# Side-chain replacements in a minibinder modelled against ribonuclease H

The starting design is a 67-residue minibinder with a helix, an acidic loop and four strands, modelled against a *Sinocyclocheilus* ribonuclease H sequence that may be one domain of the protein. All structures and outcomes come from computational prediction rather than laboratory measurement.

Target: LTSLLKKDEPFVWSESQDTAMRMPTAYVDGCSYNQQGNLKAGAGVVWLNNDPCPPQQFKLGPHSSQYAEIAAILITLQFAASHNIKELFICTDSNYARLSFTCHLAGWKQNGFKTANNKPVKHQELFQACEAIVTEHDMIVYWKKVRGHSRQPGQDKDLNDQTDAIAKAGALHGES

Starting binder: EEITLNELELELDDDDDDDDDDDSYIFWMIVRNNKGRLVYVLYRRINGHWYRFTFRNGKWTARRVRQ

The two are predicted to dock like this:
């Protein structure tokens, strides 16, 4: 995919489902529960075919669900970088996470992380950490949208449901 | 052939439906151009055609690409 880096070259990319089977593919999820006024957040990461590792479970502490969703992605990128993974799929059912990275982050970087209403962007530090990793390691991130709690059977549903359960366990029971 | 999309067509409300882009895949990368500057690049499929998006001067611009 190095041809994707030159703006004057024709785009050539295979859209087969086999592309996800040939590179590391992570299903990510974050959650948060309010227990007696205290937030408990967790994250889950499930790698397709347990490659490169088995499911990962994290306790994040007292944070919102939106925080947890971005933190799960940060954790995934940190893991990928530590394993010299330069290209990966990130599969998420979070529109907030996907749109924040693909549509908004570039503008936030240029305007000092301010919203249209000139308020600070929530979770700026997490986004900045993710950007630094992607830049430092020359990563290409393939975002795949998955539907939360889909009625349709299939691999995406199974792995997304598993990831949701792992994130919940992380929030309530701690790291695996 | 280039098609310019402004930031408003790419900015989506958090309350929008989950199928607003009509495709499941987005390629996203931050690359260093020939002048050493970091550039956000993404590829999206819109209405059956791939577009290469770059972010410059506060706006996304798109160019239709051949497959």
């Amino acid at each position: 995919l190095t041809s994707l880096l030159k703006k004057d070259e024709p785009f050539v990319w295979s859209e087969s489902q086999d592309t996800a089977m040939r590179m590391p593919t992570a299903y990510v999820d974050g959650c948060s529960y309010n227990q007696q006024g205290n937030l408990k957040a967790g994250a889950g990461v499930v790698w397709l075919n347990n490659d490169p590792c088995p499911p990962q479970q994290f306790k994040l502490g007292p944070h919102s669900s939106q925080y947890a969703e971005i933190a799960a992605i940060l954790i995934t990128l940190q893991f990928a970088a530590s394993h010299n993974i330069k290209e990966l799929f990130i599969c998420t059912d979070s529109n907030y996470a996907r749109l924040s990275f693909t549509c908004h982050l570039a503008g936030w970087k240029q305007n000092g992380f301010k919203t249209a209403n000139n308020k600070p962007v929530k979770h700026q530090e997490l986004f900045q950490a993710c950007e630094a990793i992607v830049t430092e390691h020359d990563m290409i991130v393939y975002w795949k949208k998955v539907r939360g709690h889909s009625r349709q059977p299939g691999q995406d549903k199974d792995l997304n449901d598993q990831t949701d359960a792992i994130a919940k366990a992380g929030a309530l029971h701690g790291e695996s | 052939e280039e098609i310019t999309l402004n930031e408003l067509e790419l900015e989506l409300d958090d309350d929008d439906d989950d199928d607003d882009d009509d495709d499941s895949y987005i390629f996203w990368m931050i690359v260093r151009n020939n002048k050493g500057r970091l550039v956000y690049v993404l590829y999206r499929r819109i209405n059956g055609h791939w577009y290469r998006f770059t972010f410059r001067n506060g706006k996304w611009t798109a160019r239709r690409v051949r497959q």

The binder's first strand pairs with a target strand through backbone hydrogen bonds, Ile26 to target Trp143 and Trp28 to target Val141. On one face of the binder's sheet, Trp28, Ile30, Tyr40, Phe55 and Trp60 meet target helices. On the other, Phe27, Tyr43 and Trp50 meet the target's N-terminal region, including Phe11.

Each round modifies the parent sequence, meaning the best design so far. Replacements are always in the binder.

## 1. Position 15

Changing aspartate 15 to proline is predicted to be neutral. The loop aspartate has no consistent partner, and proline only grazes target Lys145. The pose shifts, and binder Met29, Trp50 and Val65 lose contacts with target Leu4 or Phe11, apparently at little cost. The parent sequence is kept.

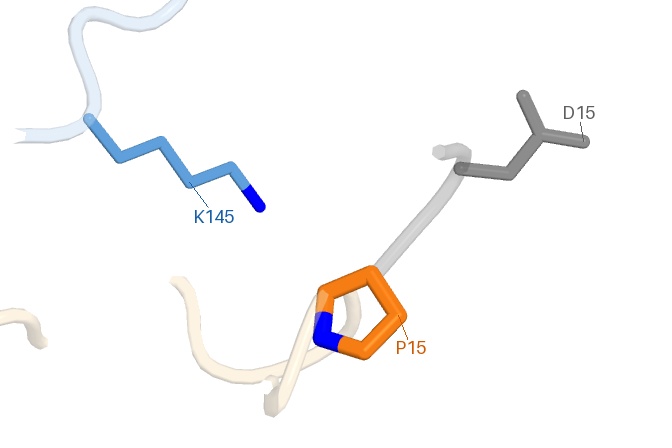
Aspartate 15 to proline near target Lys145, with the old binder laid onto the new pose; close-ups show the old side chain in gray, the new in orange and target residues in blue. In every panel, a dashed line is a polar contact in that particular model; the discussion ignores those that don't recur across predictions.

## 2. Positions 5 and 28

Leucine 5 to threonine, together with tryptophan 28 to glutamine, is predicted to impair binding. The variant has no reliable placement and is dropped. Helical Leu5 makes no lasting contact, whereas Trp28 lies against target Phe101, Thr102, Leu105, Val134, Val141 and Trp143 and hydrogen-bonds to the Phe101 backbone. A smaller, polar glutamine would fill this largely hydrophobic site poorly, the likelier explanation, although neither replacement is tested alone.

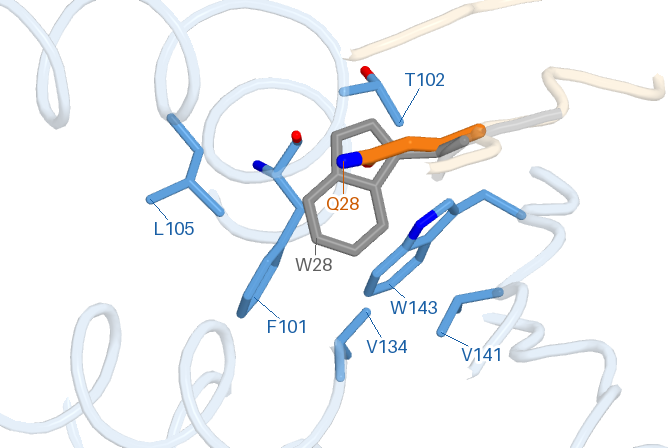
Tryptophan 28 to glutamine, with target Phe101, Thr102, Leu105, Val134, Val141 and Trp143.

## 3. Position 34

With asparagine 34 changed to arginine, predicted affinity is essentially unchanged. The longer side chain reaches from its loop to target Leu1, which asparagine does not engage, while binder Met29 loses target Leu4. A contact at the target's very end seems to add little, and the replacement is not adopted.

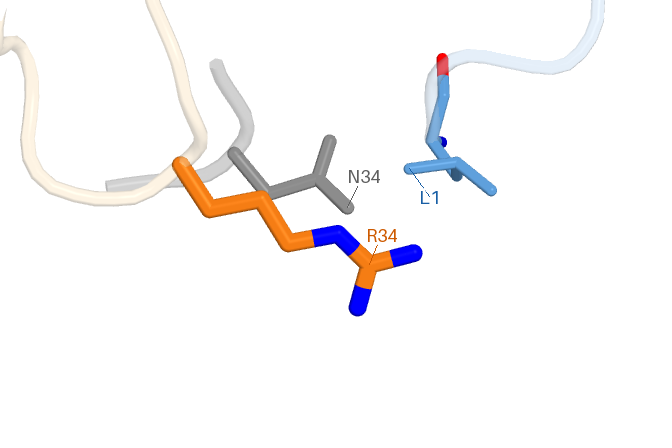
Asparagine 34 to arginine, with target Leu1.

## 4. Position 43

Tyrosine 43 to isoleucine comes out level in the prediction. On the second strand, tyrosine touches target Leu4 and Phe11 and hydrogen-bonds to the Leu4 backbone; isoleucine retains only the Leu4 packing. Binder Arg66 gains a backbone hydrogen bond with target Phe11, but Arg63 approaches the like-charged target Lys7 and Met29 loses Leu4. These changes may offset one another. The parent sequence stands.

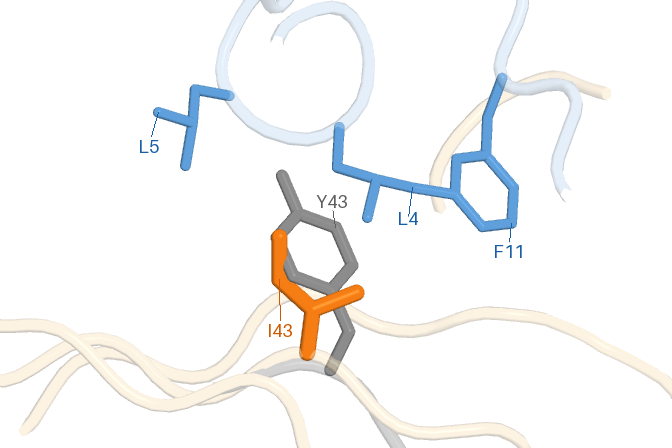
Tyrosine 43 to isoleucine, with target Leu4, Leu5 and Phe11.

## 5. Positions 12 and 52

Combining leucine 12 to glutamine with arginine 52 to tryptophan is predicted to diminish binding sharply. In the parent sequence, helical Leu12 touches target Leu99, and Arg52 on the third strand lies along target Lys7. The variant cannot be placed with confidence and is discarded. Losing a hydrophobic contact or putting a bulky ring into polar surroundings could each be responsible.

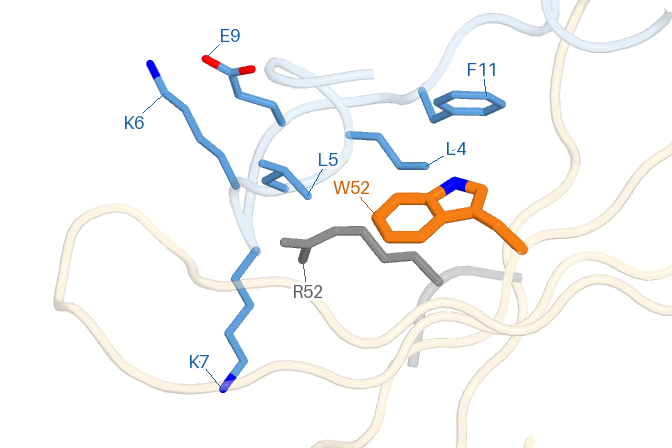
Arginine 52 to tryptophan, with target Leu4, Leu5, Lys6, Lys7, Glu9 and Phe11.

## 6. Position 60

Tryptophan 60 to phenylalanine comes out far behind in the prediction. From the fourth strand, tryptophan rests against target Cys103 and Ala106 and hydrogen-bonds to the Cys103 backbone. Phenylalanine is smaller and lacks the indole NH, and the variant has no dependable binding arrangement. Aromatic character alone thus appears insufficient, and tryptophan stays.

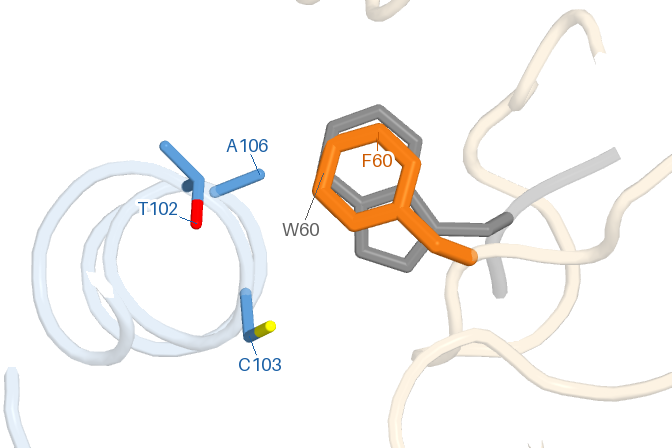
Tryptophan 60 to phenylalanine, with target Thr102, Cys103 and Ala106.

## 7. Position 33

Asparagine 33 to aspartate is predicted to improve binding. Neither residue, at the end of the first strand, holds a persistent target contact. The pose shifts, bringing binder Tyr25 against target Tyr142 and separating Met29 from target Leu4. The added negative charge may act indirectly, but the contacts do not establish how. This variant becomes the parent sequence.

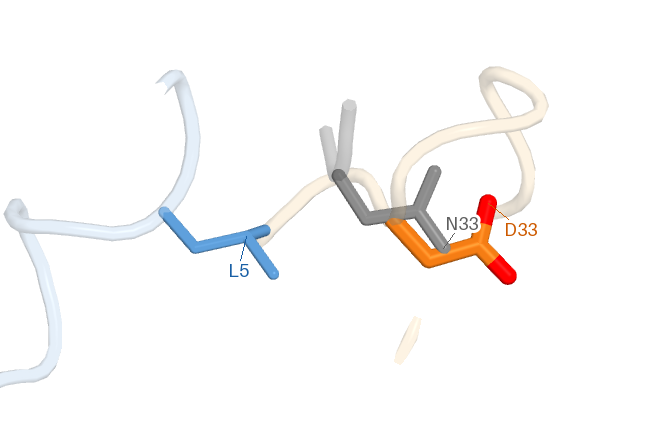
Asparagine 33 to aspartate, with target Leu5.

## 8. Position 19

Replacing aspartate 19 with alanine leaves predicted binding about the same. The aspartate only brushes target Arg147, and alanine has no regular partner. One carboxylate in such an acidic loop is probably dispensable. The change is not carried forward.

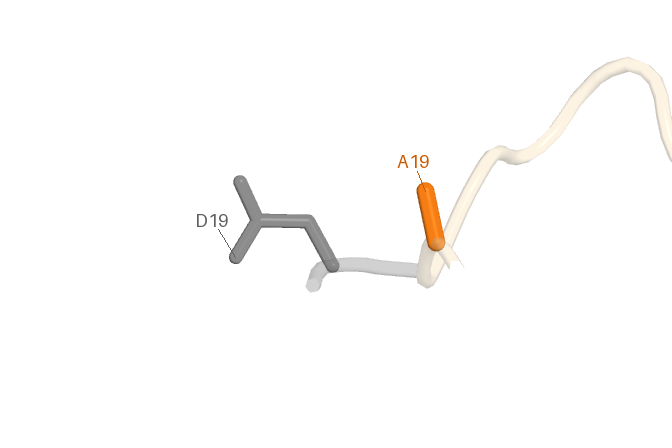
Aspartate 19 to alanine, with the old binder laid onto the new pose and no target residue close enough to draw.

## 9. Position 55

Phenylalanine 55 to leucine is predicted to be strongly deleterious. The ring, on the third strand, covers target Ala106, Gly107 and Gln110; with leucine, the complex is no longer modelled convincingly. Alanine and glycine leave a shallow patch on the helix that a flat ring probably covers better than a branched chain. Phenylalanine is retained.

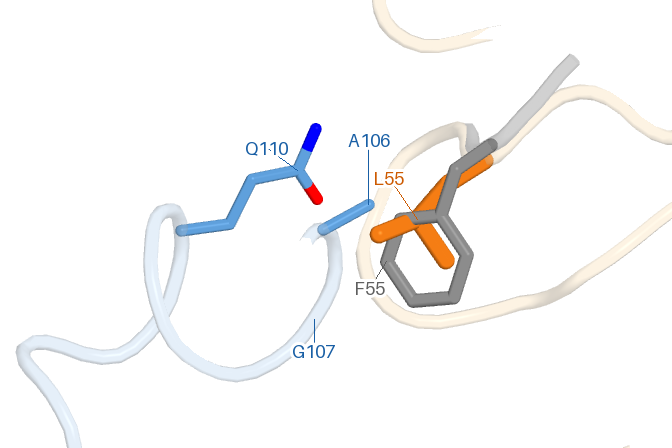
Phenylalanine 55 to leucine, with target Ala106, Gly107 and Gln110.

## 10. Positions 23 and 26

Aspartate 23 to tyrosine, paired with isoleucine 26 to valine, is predicted to boost binding. In the loop, Tyr23 makes a glancing contact with target Gln17, where aspartate had no stable partner. Val26 preserves the backbone hydrogen bonding to target Trp143 and now also nestles against that residue. Valine suits a strand and may fit more closely, but the two contributions cannot be separated. Both replacements enter the parent sequence.

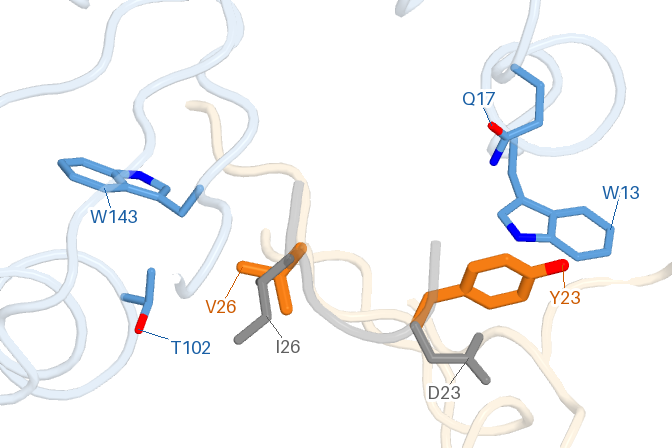
Isoleucine 26 to valine and aspartate 23 to tyrosine, with target Trp13, Gln17, Thr102 and Trp143.

## 11. Positions 25 and 40

When tyrosine 25 goes to isoleucine and tyrosine 40 to lysine, predicted affinity is much lower. Tyr25, on the first strand, hydrogen-bonds to target Ser16 and contacts Phe89, Tyr142 and Lys144. Tyr40, on the second, spans target Leu105, Ala106, Lys109 and Glu131, hydrogen-bonding to the last. The variant finds no credible pose, plausibly because both faces lose a ring and its hydroxyl at once. Neither replacement is kept.

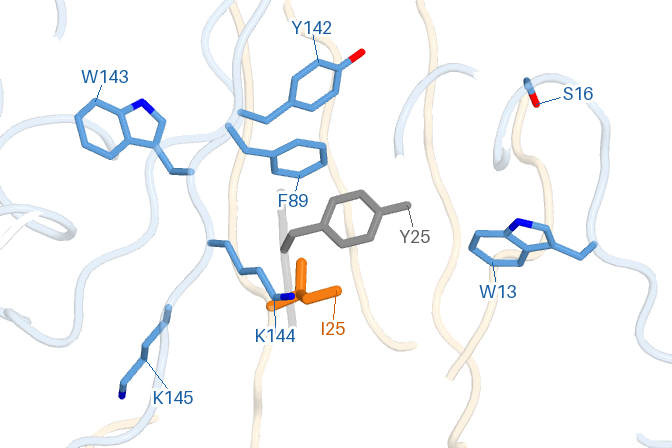
Tyrosine 25 to isoleucine, with target Trp13, Ser16, Phe89, Tyr142, Trp143, Lys144 and Lys145.

## 12. Positions 30 and 40

Isoleucine 30 to arginine plus tyrosine 40 to arginine is predicted to impair binding severely. Ile30, on the first strand, normally sits against target Glu131, Val134 and Thr135, beside the Tyr40 site. Although arginine could in principle pair with Glu131, no trustworthy complex emerges, and the variant is dropped. As in round 11, a positive charge may be a poor substitute for a ring near target Leu105 and Lys109, but neither round isolates position 40.

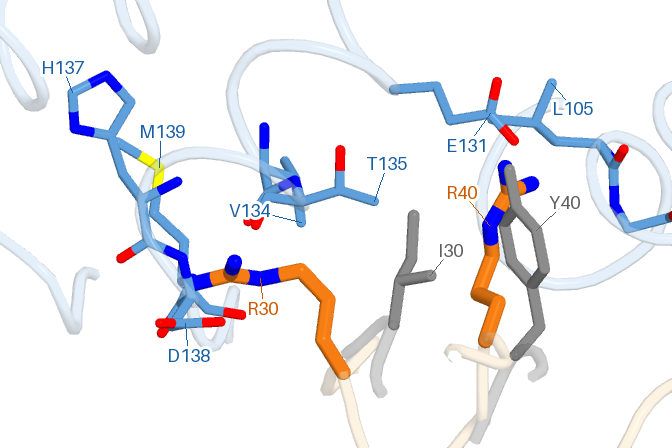
Tyrosine 40 to arginine and isoleucine 30 to arginine, laid onto the earlier design's pose, with target Leu105, Ala106, Glu131, Val134, Thr135, His137, Asp138 and Met139.

## 13. Position 41

Valine 41 to phenylalanine comes out behind in the prediction. Unlike valine, the ring reaches from the second strand to target Leu5, and binder Phe27 and Met29 also gain contacts with the target's N-terminal region. However, binder Trp28 loses target Thr102, Leu38 loses Thr135, and Asp14 loses its backbone hydrogen bond to Lys145. The extra bulk may favor one face at the other's expense. Valine remains.

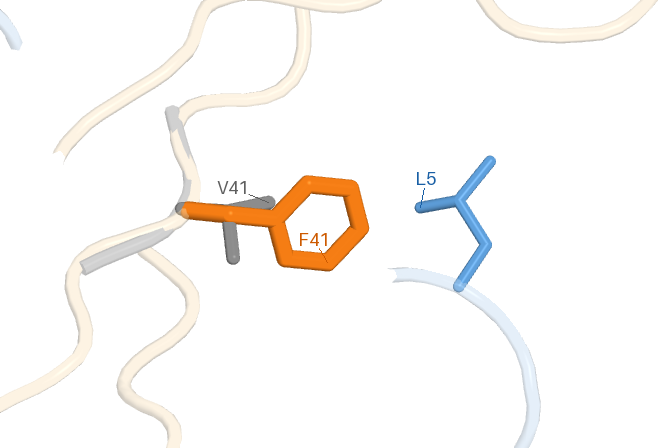
Valine 41 to phenylalanine, with target Leu5.

## 14. Position 25

Tyrosine 25 to histidine is predicted to diminish binding. Histidine keeps target Phe89 and Lys144 and adds Trp13, but gives up the Tyr142 contact and the hydrogen bond to Ser16. Tyrosine's longer reach and hydroxyl probably suit this site better, consistent with round 11. The parent sequence is unchanged.

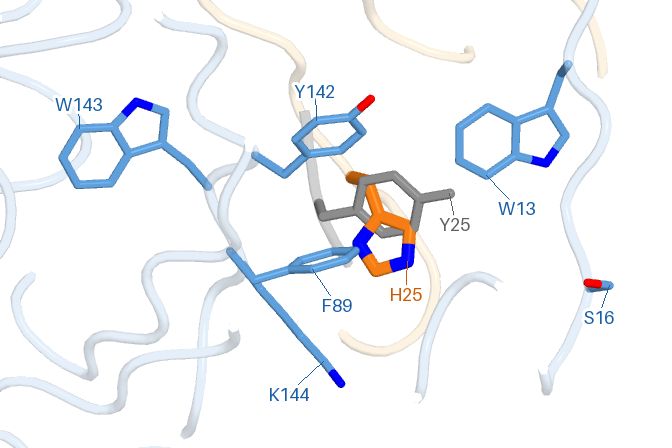
Tyrosine 25 to histidine, with target Trp13, Ser16, Phe89, Tyr142, Trp143 and Lys144.

## 15. Position 27

Phenylalanine 27 to arginine is predicted to be beneficial. On the first strand, phenylalanine touches target Trp13 and Tyr142. Arginine instead lies against Phe11, Ile140 and Tyr142 and hydrogen-bonds to Tyr142. Binder Val31 also gains target Lys7, and Arg52 forms a salt bridge with target Asp8. Arginine's long chain and flat, charged tip may supply both packing and polar bonding among these aromatic residues. The replacement joins the parent sequence.

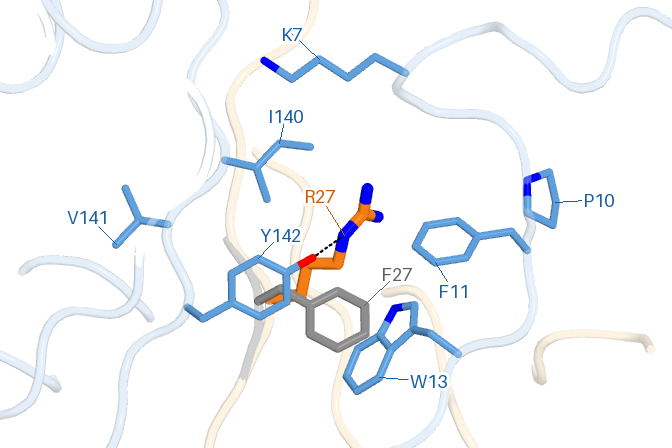
Phenylalanine 27 to arginine, with target Lys7, Pro10, Phe11, Trp13, Ile140, Val141 and Tyr142.

## 16. Position 29

For methionine 29 to tryptophan, predicted affinity is lower. Both residues touch target Ile140 from the first strand, and tryptophan also reaches Lys7. Binder Leu38 gains target Glu131, but Val31 loses Lys7 and Val26 loses its packing with Trp143. The rigid ring may disturb the fit along the paired strands, so methionine is kept.

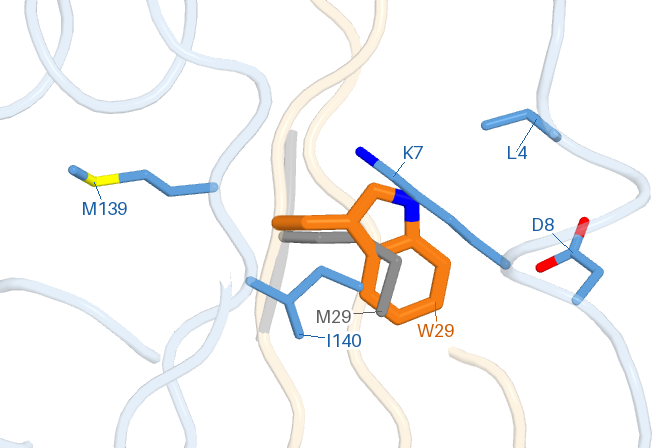
Methionine 29 to tryptophan, with target Leu4, Lys7, Asp8, Met139 and Ile140.

## The resulting design

The best design is that of round 15, which adds Tyr23, Val26, Arg27 and Asp33 to the starting binder. Its interface is confidently modelled, and it comes out far ahead of the start in the prediction.

Final binder: EEITLNELELELDDDDDDDDDDYSYVRWMIVRDNKGRLVYVLYRRINGHWYRFTFRNGKWTARRVRQ

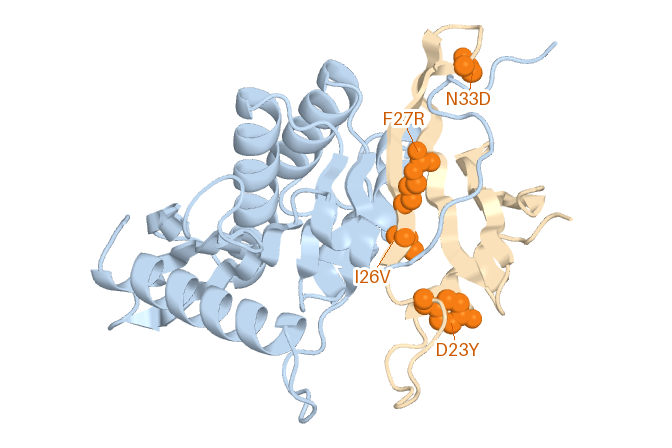
The whole final complex, with the target pale blue, the binder pale orange and side chains that differ from the start as orange spheres.

## What this target wants

The predictions favor a binder strand whose positions 26 and 28 pair with the backbone of target Trp143 and Val141. Toward the target helices, they favor tryptophan at binder position 60, for its size and hydrogen-bond donor, and a flat phenylalanine at 55 over target Ala106 and Gly107. Trp28, Ile30 and Tyr40 provide broad packing and appear worth preserving, with compact Val26 alongside, although that evidence comes from paired replacements.

On the opposite face, the predictions favor tyrosine at binder position 25 and arginine at 27, both against target Tyr142. Aspartate is preferred at 33 for reasons that remain unclear, while positions 15, 19, 34 and 43 tolerate the replacements tried.

The changes to avoid are smaller side chains at binder positions 25, 55 and 60, bulky rings at 29 and 41, and probably positive charge at 30 and 40. New contacts near the target's N-terminus bring no predicted gain when they come with lost packing along the paired strands or helices.